# Substitutions in a minibinder against an Xre/MbcA/ParS-like antitoxin domain

The binder covers a surface of helices and loops in the C-terminal half of the target sequence, where aromatic and aliphatic side chains lie among charged ones, most of them acidic. The target is an antitoxin Xre/MbcA/ParS-like toxin-binding domain-containing protein from Micrococcales, and the sequence shown may be one domain of it.

Target sequence: MDSTTFVQVMQEIGTAGLSQTEVARAVGASPRTVQTWAAGSNQPRGVRAQRLLDVRLMVQKLGDIYTAEGIRIWLHSRNEHLGLTRPIDRLSQGDVDEVLREVESLHGGW

Starting minibinder, 66 residues: MELTAETIRQILAEAGYPDAVVVDKEDFYLVRIDPETGPALHVPKAKPENTPEQKVRAARALLGLQ

This is the structural model for those sequences.
Amino acid sequence: MDSTTFVQVMQEIGTAGLSQTEVARAVGASPRTVQTWAAGSNQPRGVRAQRLLDVRLMVQKLGDIYTAEGIRIWLHSRNEHLGLTRPIDRLSQGDVDEVLREVESLHGGW
Amino acid sequence: MELTAETIRQILAEAGYPDAVVVDKEDFYLVRIDPETGPALHVPKAKPENTPEQKVRAARALLGLQ
């Protein structure tokens, strides 16, 4: 996967309603670093790349159910399965897998 | 079942929360499962093209119900 592909990933995530600041929190990067990914002048590697792709998968699955406004509401709402924490805060703590599993439960699992 | 404030109240009552407060807002339902001590949860309204079953499943998941 190259930097051009990650530009498309960043565009998809932004269209779904996440800011670059929110992406930075979710992947454990600075907003400036995330801006370079969106611009195509750099790309994530390792765990950051994995987390970014998981964020894309998360917003794709949420988009099956919610509009962009609905996705923002969901991310910022306290959630019983997450112990009344907000999904956006859990993402910033590195709990991308747990949040993604919660998103998958919206589809009824597989 | 259609997802409405009333059906959310019914789902919560059947799950053991008959006193839950549900308020229909423009883009979400505001839900307090425990009206005295619980926080407000925001259940976003699903897309109109989703089936009632999909909408109910998403609401149940956010509310911590099976």

All structures and binding effects described here are computed predictions, and none has been measured. Each variant is made from the running best and compared with it.

## A61H

A61H, in the binder's second helix, is predicted to improve binding and becomes the running best. The alanine touches target L106 and hydrogen-bonds through its backbone to target H81. Histidine keeps both interactions, rests against target H81 and S105, and adds a hydrogen bond to target E102. The ring probably helps by filling space that a methyl group cannot reach while offering the carboxylate a polar partner. Contacts also shift elsewhere, with binder N50 and A58 now meeting target W110.

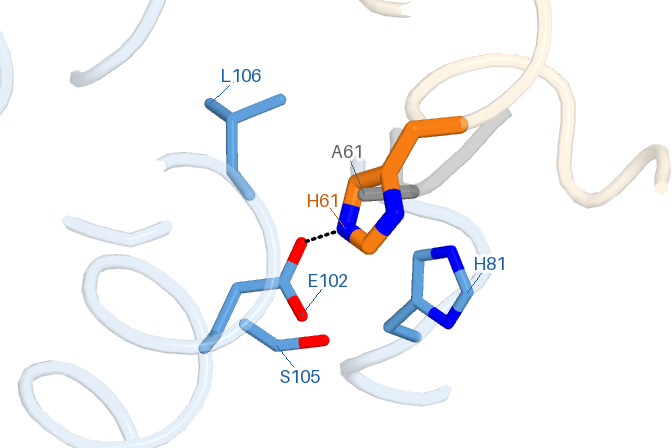
A61H with target H81, E102, S105 and L106, showing the old side chain in gray, the new one in orange and target residues in blue. In every panel, a dashed line is a polar contact in that particular model; the description keeps to bonds found in a majority of the models.

## A46P

The loop variant A46P outperforms the running best in silico and is carried forward. Alanine only grazes target I65 and Y66, whereas proline settles against Y66, and the neighboring binder K47 regains contact with target T67. Proline pairs well with aromatic rings and restricts the backbone, so it may both add nonpolar contact and steady the loop.

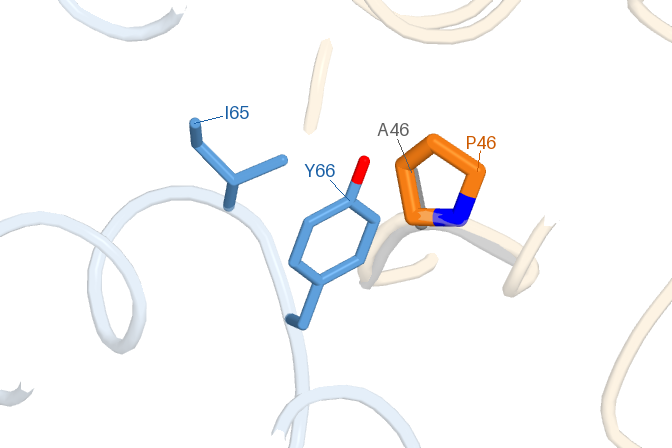
A46P beside target I65 and Y66.

## P46Y

P46Y is predicted to impair binding severely, so proline stays. Tyrosine reaches target I65 as well as Y66, but binder K47 loses its main-chain hydrogen bond with I65, and binder L62 parts from target W74. A plausible reading is that the bulky side chain, without proline's constraint, shifts the loop at a cost that the extra contact cannot repay.

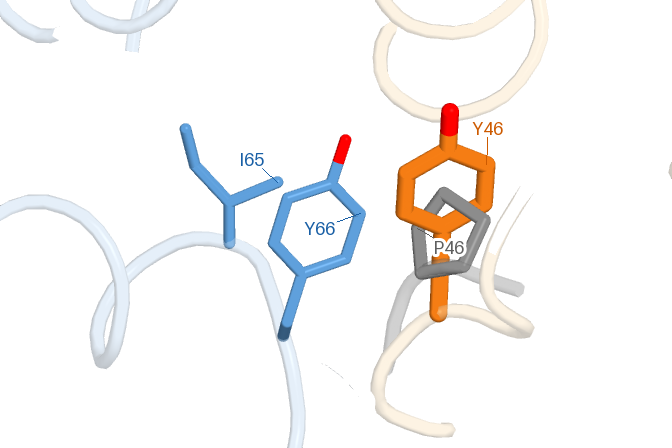
P46Y beside target I65 and Y66.

## I33E

With I33E, predicted binding is about the same, and the substitution is not kept. The isoleucine, in a binder loop, makes only glancing contact with target E80. Glutamate lies against E80, bringing two negative charges together, while binder L62 gains a main-chain hydrogen bond to the same residue. Such adjustments, or exposure to water, may offset the expected repulsion.

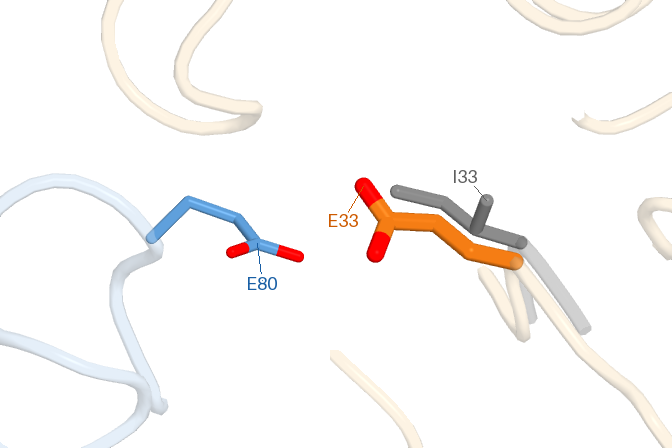
I33E next to target E80.

## D27L

D27L performs on a par with the running best in silico and is set aside. The binder's loop aspartate sits against target E69, which is also negative. Leucine keeps the contact and removes the charge, so the unchanged outcome suggests that this repulsion costs little.

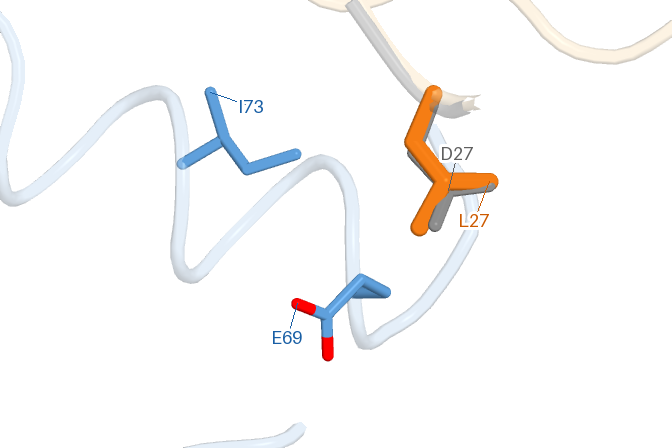
D27L with target E69 and I73.

## P46T

The P46T variant underperforms in silico, and proline is retained. Threonine still touches target Y66, but binder K47 loses contact with target T67, as does binder L62 with target W74. Since alanine, tyrosine and threonine all trail proline, the advantage probably lies in the loop shape that proline imposes, beyond simply reaching Y66.

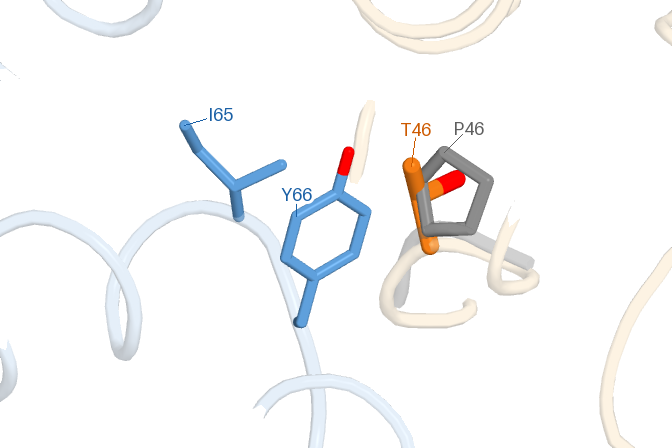
P46T beside target I65 and Y66.

## L62M

L62M, in the second helix, leaves predicted binding essentially unchanged and is not adopted. Leucine contacts target W74 and N79, and methionine keeps only W74. Either hydrophobic side chain appears to be an adequate partner for the tryptophan.

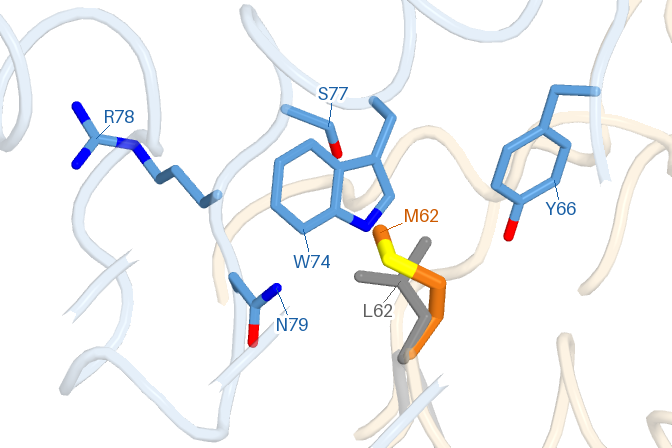
L62M among target Y66, W74, S77, R78 and N79.

## G64Q

G64Q makes no appreciable difference in silico, so glycine remains. In the binder's C-terminal loop, the glycine just brushes target E80 and H81, while glutamine lies against both. A flexible polar side chain near the chain end may give up as much in mobility and hydration as it gains in contact.

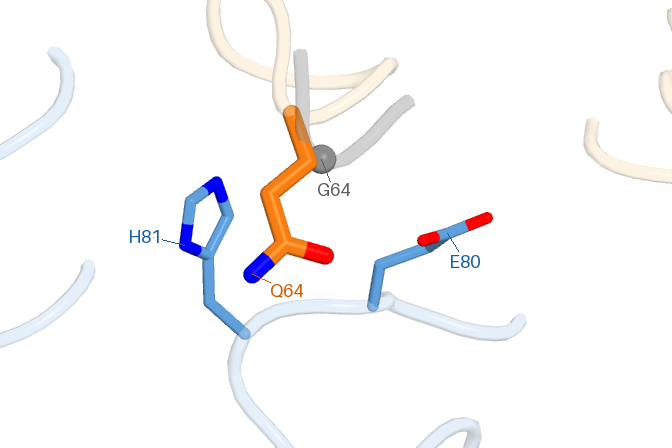
G64Q with target E80 and H81.

## D27E

Predicted binding holds level with D27E, which is not carried forward. Glutamate touches target E69 as aspartate does, though the like charges are no longer close. Together with D27L, this suggests that the position is fairly indifferent to charge.

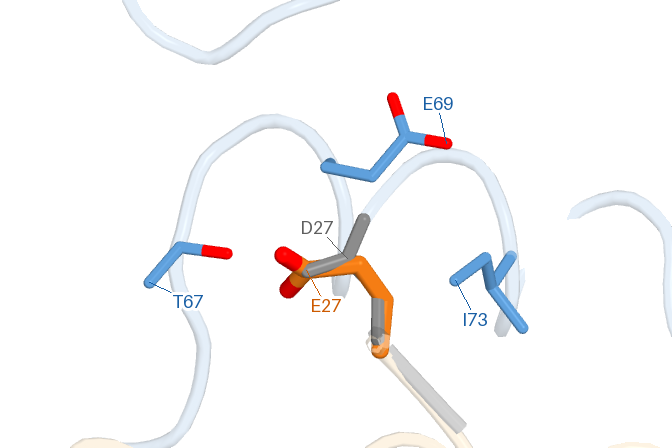
D27E with target T67, E69 and I73.

## L41D

L41D, on the binder's third strand, roughly matches the running best in silico and does not replace it. Leucine leans on target R78, whereas aspartate forms a salt bridge with it. Binder N50 also gains a hydrogen bond to the backbone of target I65. The ion pair may only just compensate for the lost nonpolar contact and the cost of stripping water from the charges.

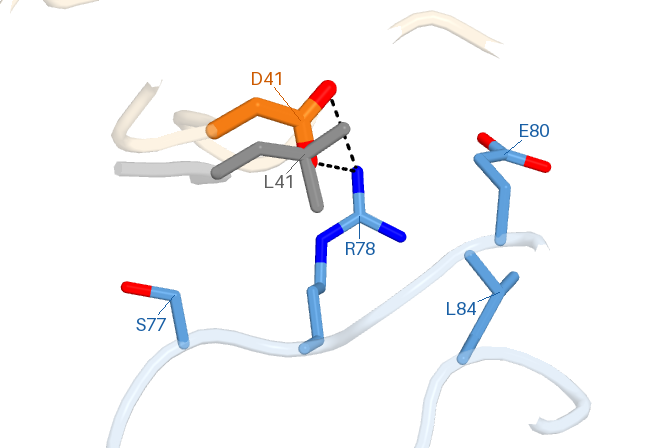
L41D with target S77, R78, E80 and L84.

## L41Y

L41Y is predicted to impair binding, and leucine stays. Tyrosine gives up target R78 for a hydrogen bond to target E80 and contact with target L84, while binder L62 loses target W74. Leucine and aspartate both engage R78 in this background, so leaving the arginine may be the cost, although the ring's bulk could also disturb the nearby fit.

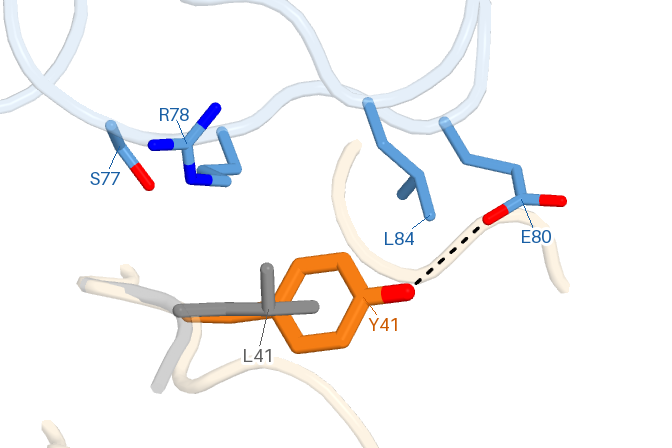
L41Y with target S77, R78, E80 and L84.

## L63R

L63R underperforms by a wide margin in silico and is dropped. The leucine, at the end of the second helix, has only marginal contact with target E80, and arginine finds no lasting partner on the target. Binder G64 gains a backbone hydrogen bond to target H81, and binder L62 loses target W74. These changes do not explain so large a loss. One possibility is that L63 supports the binder's own fold, a role that a charged side chain would fill poorly.

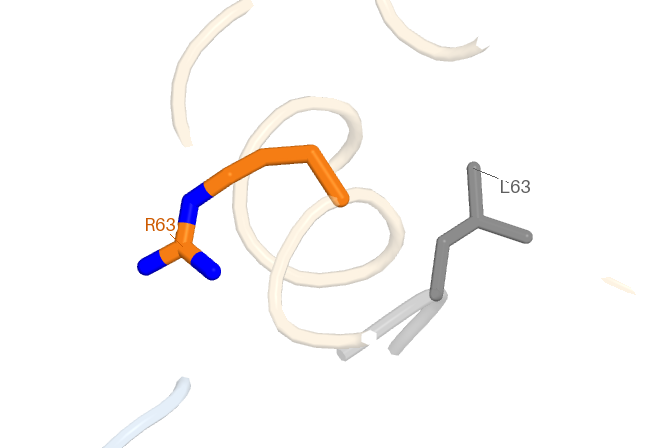
L63R, with the old binder overlaid on the new pose and no target residue near enough to draw.

## T7S+I33K+N50L

Together, T7S+I33K+N50L are predicted to improve binding, and all three enter the running best. Position 7, in the first helix, has no persistent target contact before or after. Lysine at 33 turns a glancing contact with target E80 into a salt bridge. At loop position 50, leucine keeps asparagine's contact with target W110 and adds target I65, although binder A58 loses W110.

Both the charge pairing and the added hydrophobic contact are plausible sources of the gain. No variant isolates any of these substitutions, so the credit belongs to the set.

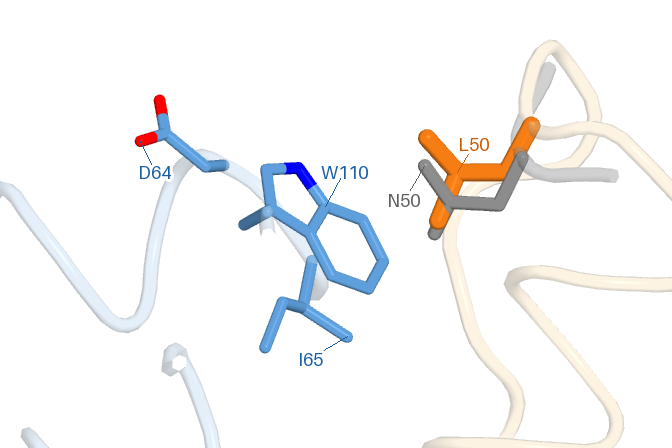
N50L with target D64, I65 and W110.

## Q54K

Q54K is neutral in silico, and glutamine is kept. Both side chains extend from the second helix to lie against target W110. Their methylene groups can probably serve this contact equally well, and the added charge picks up no salt bridge to the target.

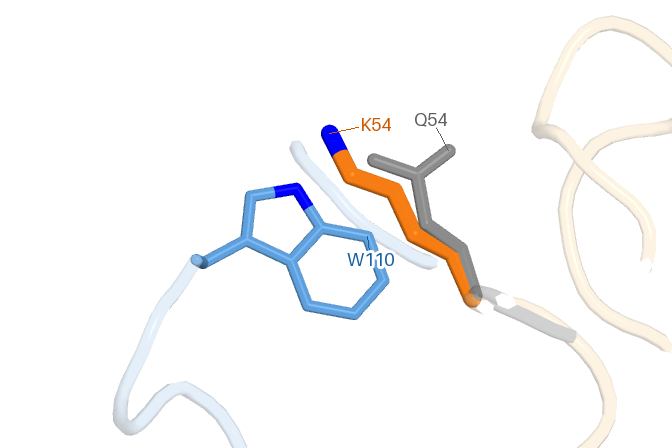
Q54K next to target W110.

## P44V+P46Y+H61T

The combination P44V+P46Y+H61T is predicted to impair binding greatly and is not kept. Valine at 44, on the third strand, retains proline's contacts with target Y66, G70, I73 and W74. Tyrosine at 46 again adds target I65. Threonine at 61 keeps the backbone hydrogen bond to target H81 and still touches target S105 and L106, but no longer nestles against H81 or reaches target E102.

P46Y alone causes a large predicted loss in an earlier background and may account for much of this one. H61T may add to it, while the effect of P44V cannot be separated.

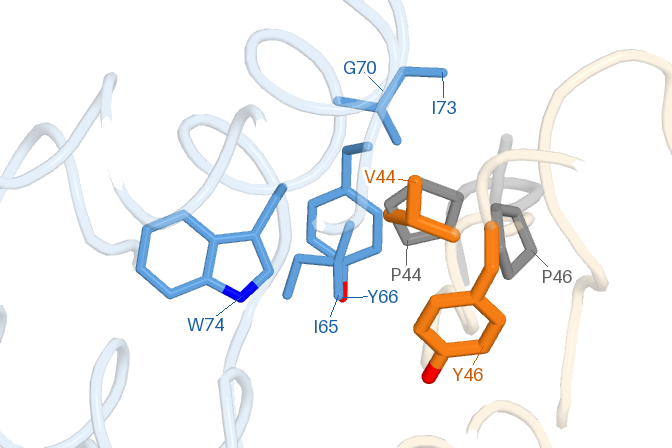
P44V and P46Y with target I65, Y66, G70, I73 and W74.

## H61S

H61S underperforms the running best in silico, so histidine stays. Serine preserves the backbone hydrogen bond to target H81 but loses the ring's contacts with target H81, E102, S105 and L106, including the hydrogen bond to E102. Every residue tried here makes the backbone bond, so histidine's advantage most likely comes from the size and polar reach of its side chain.

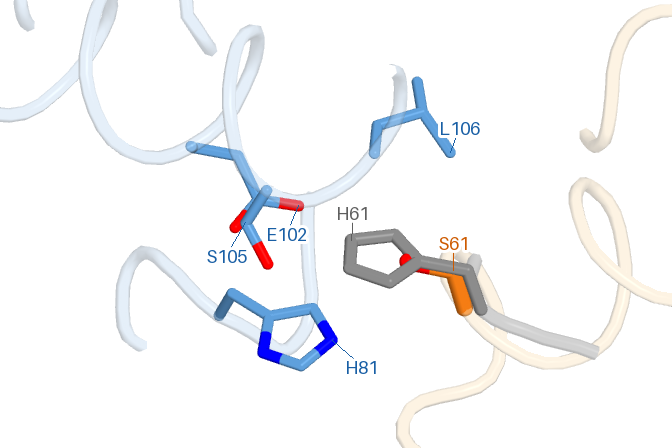
H61S with target H81, E102, S105 and L106.

## L30D

L30D has little effect on predicted binding and leaves the running best as it is. Neither leucine nor aspartate at this second-strand position keeps up any contact with the target, which fits the outcome. Whether the binder's stability would tolerate aspartate, generally a poor strand former, is a separate question.

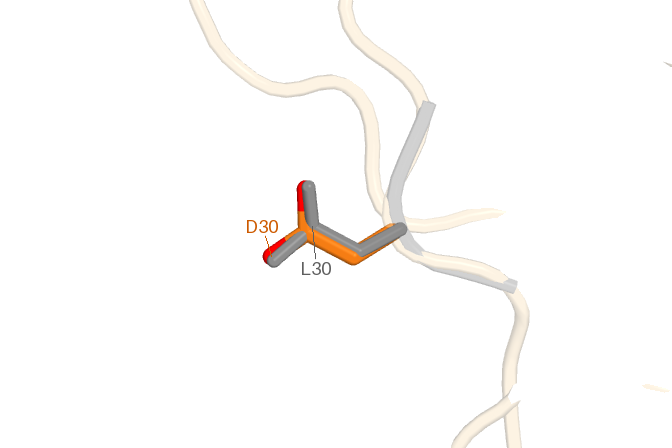
L30D, with no target residue within drawing range.

## T7S+I33K+A46P+N50L+A61H

The best design overall carries these five substitutions. It far outperforms the starting design in silico, and its interface is predicted with confidence.

Final sequence: MELTAESIRQILAEAGYPDAVVVDKEDFYLVRKDPETGPALHVPKPKPELTPEQKVRAARHLLGLQ

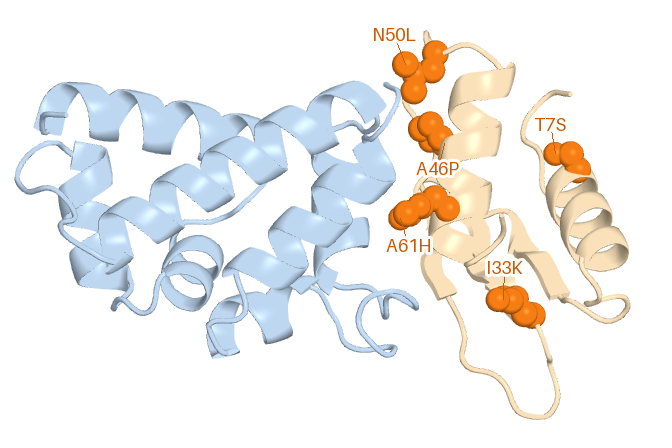
The whole final complex, with the target in pale blue, the binder in pale orange and the side chains that differ from the start as orange spheres.

The predictions favor nonpolar cover for the target's hydrophobic residues. Binder P44 sits against target Y66, G70, I73 and W74, supported by binder F28 on I73 and binder L62 on W74 and L106, with methionine an acceptable alternative at 62. Proline is preferred at binder position 46, next to K47, which hydrogen-bonds to the backbone of target G63 and I65. F28 and K47 are never varied, and P44 never alone, so their roles rest on modelled contacts.

At binder position 61, the predictions favor histidine, which spans target H81, S105 and L106 and hydrogen-bonds to E102. Lysine at 33, facing target E80, and leucine at 50, between target I65 and W110, are favored as part of a set with T7S. Binder positions 27, 30, 54 and 64 tolerate the substitutions tried without gain, and position 41 accepts leucine or aspartate. An extra contact or salt bridge therefore does not guarantee better predicted binding.

The binder substitutions that the predictions disfavor are tyrosine, threonine or alanine in place of P46, a small side chain at 61, tyrosine at 41, and arginine in place of L63, even though that leucine hardly meets the target.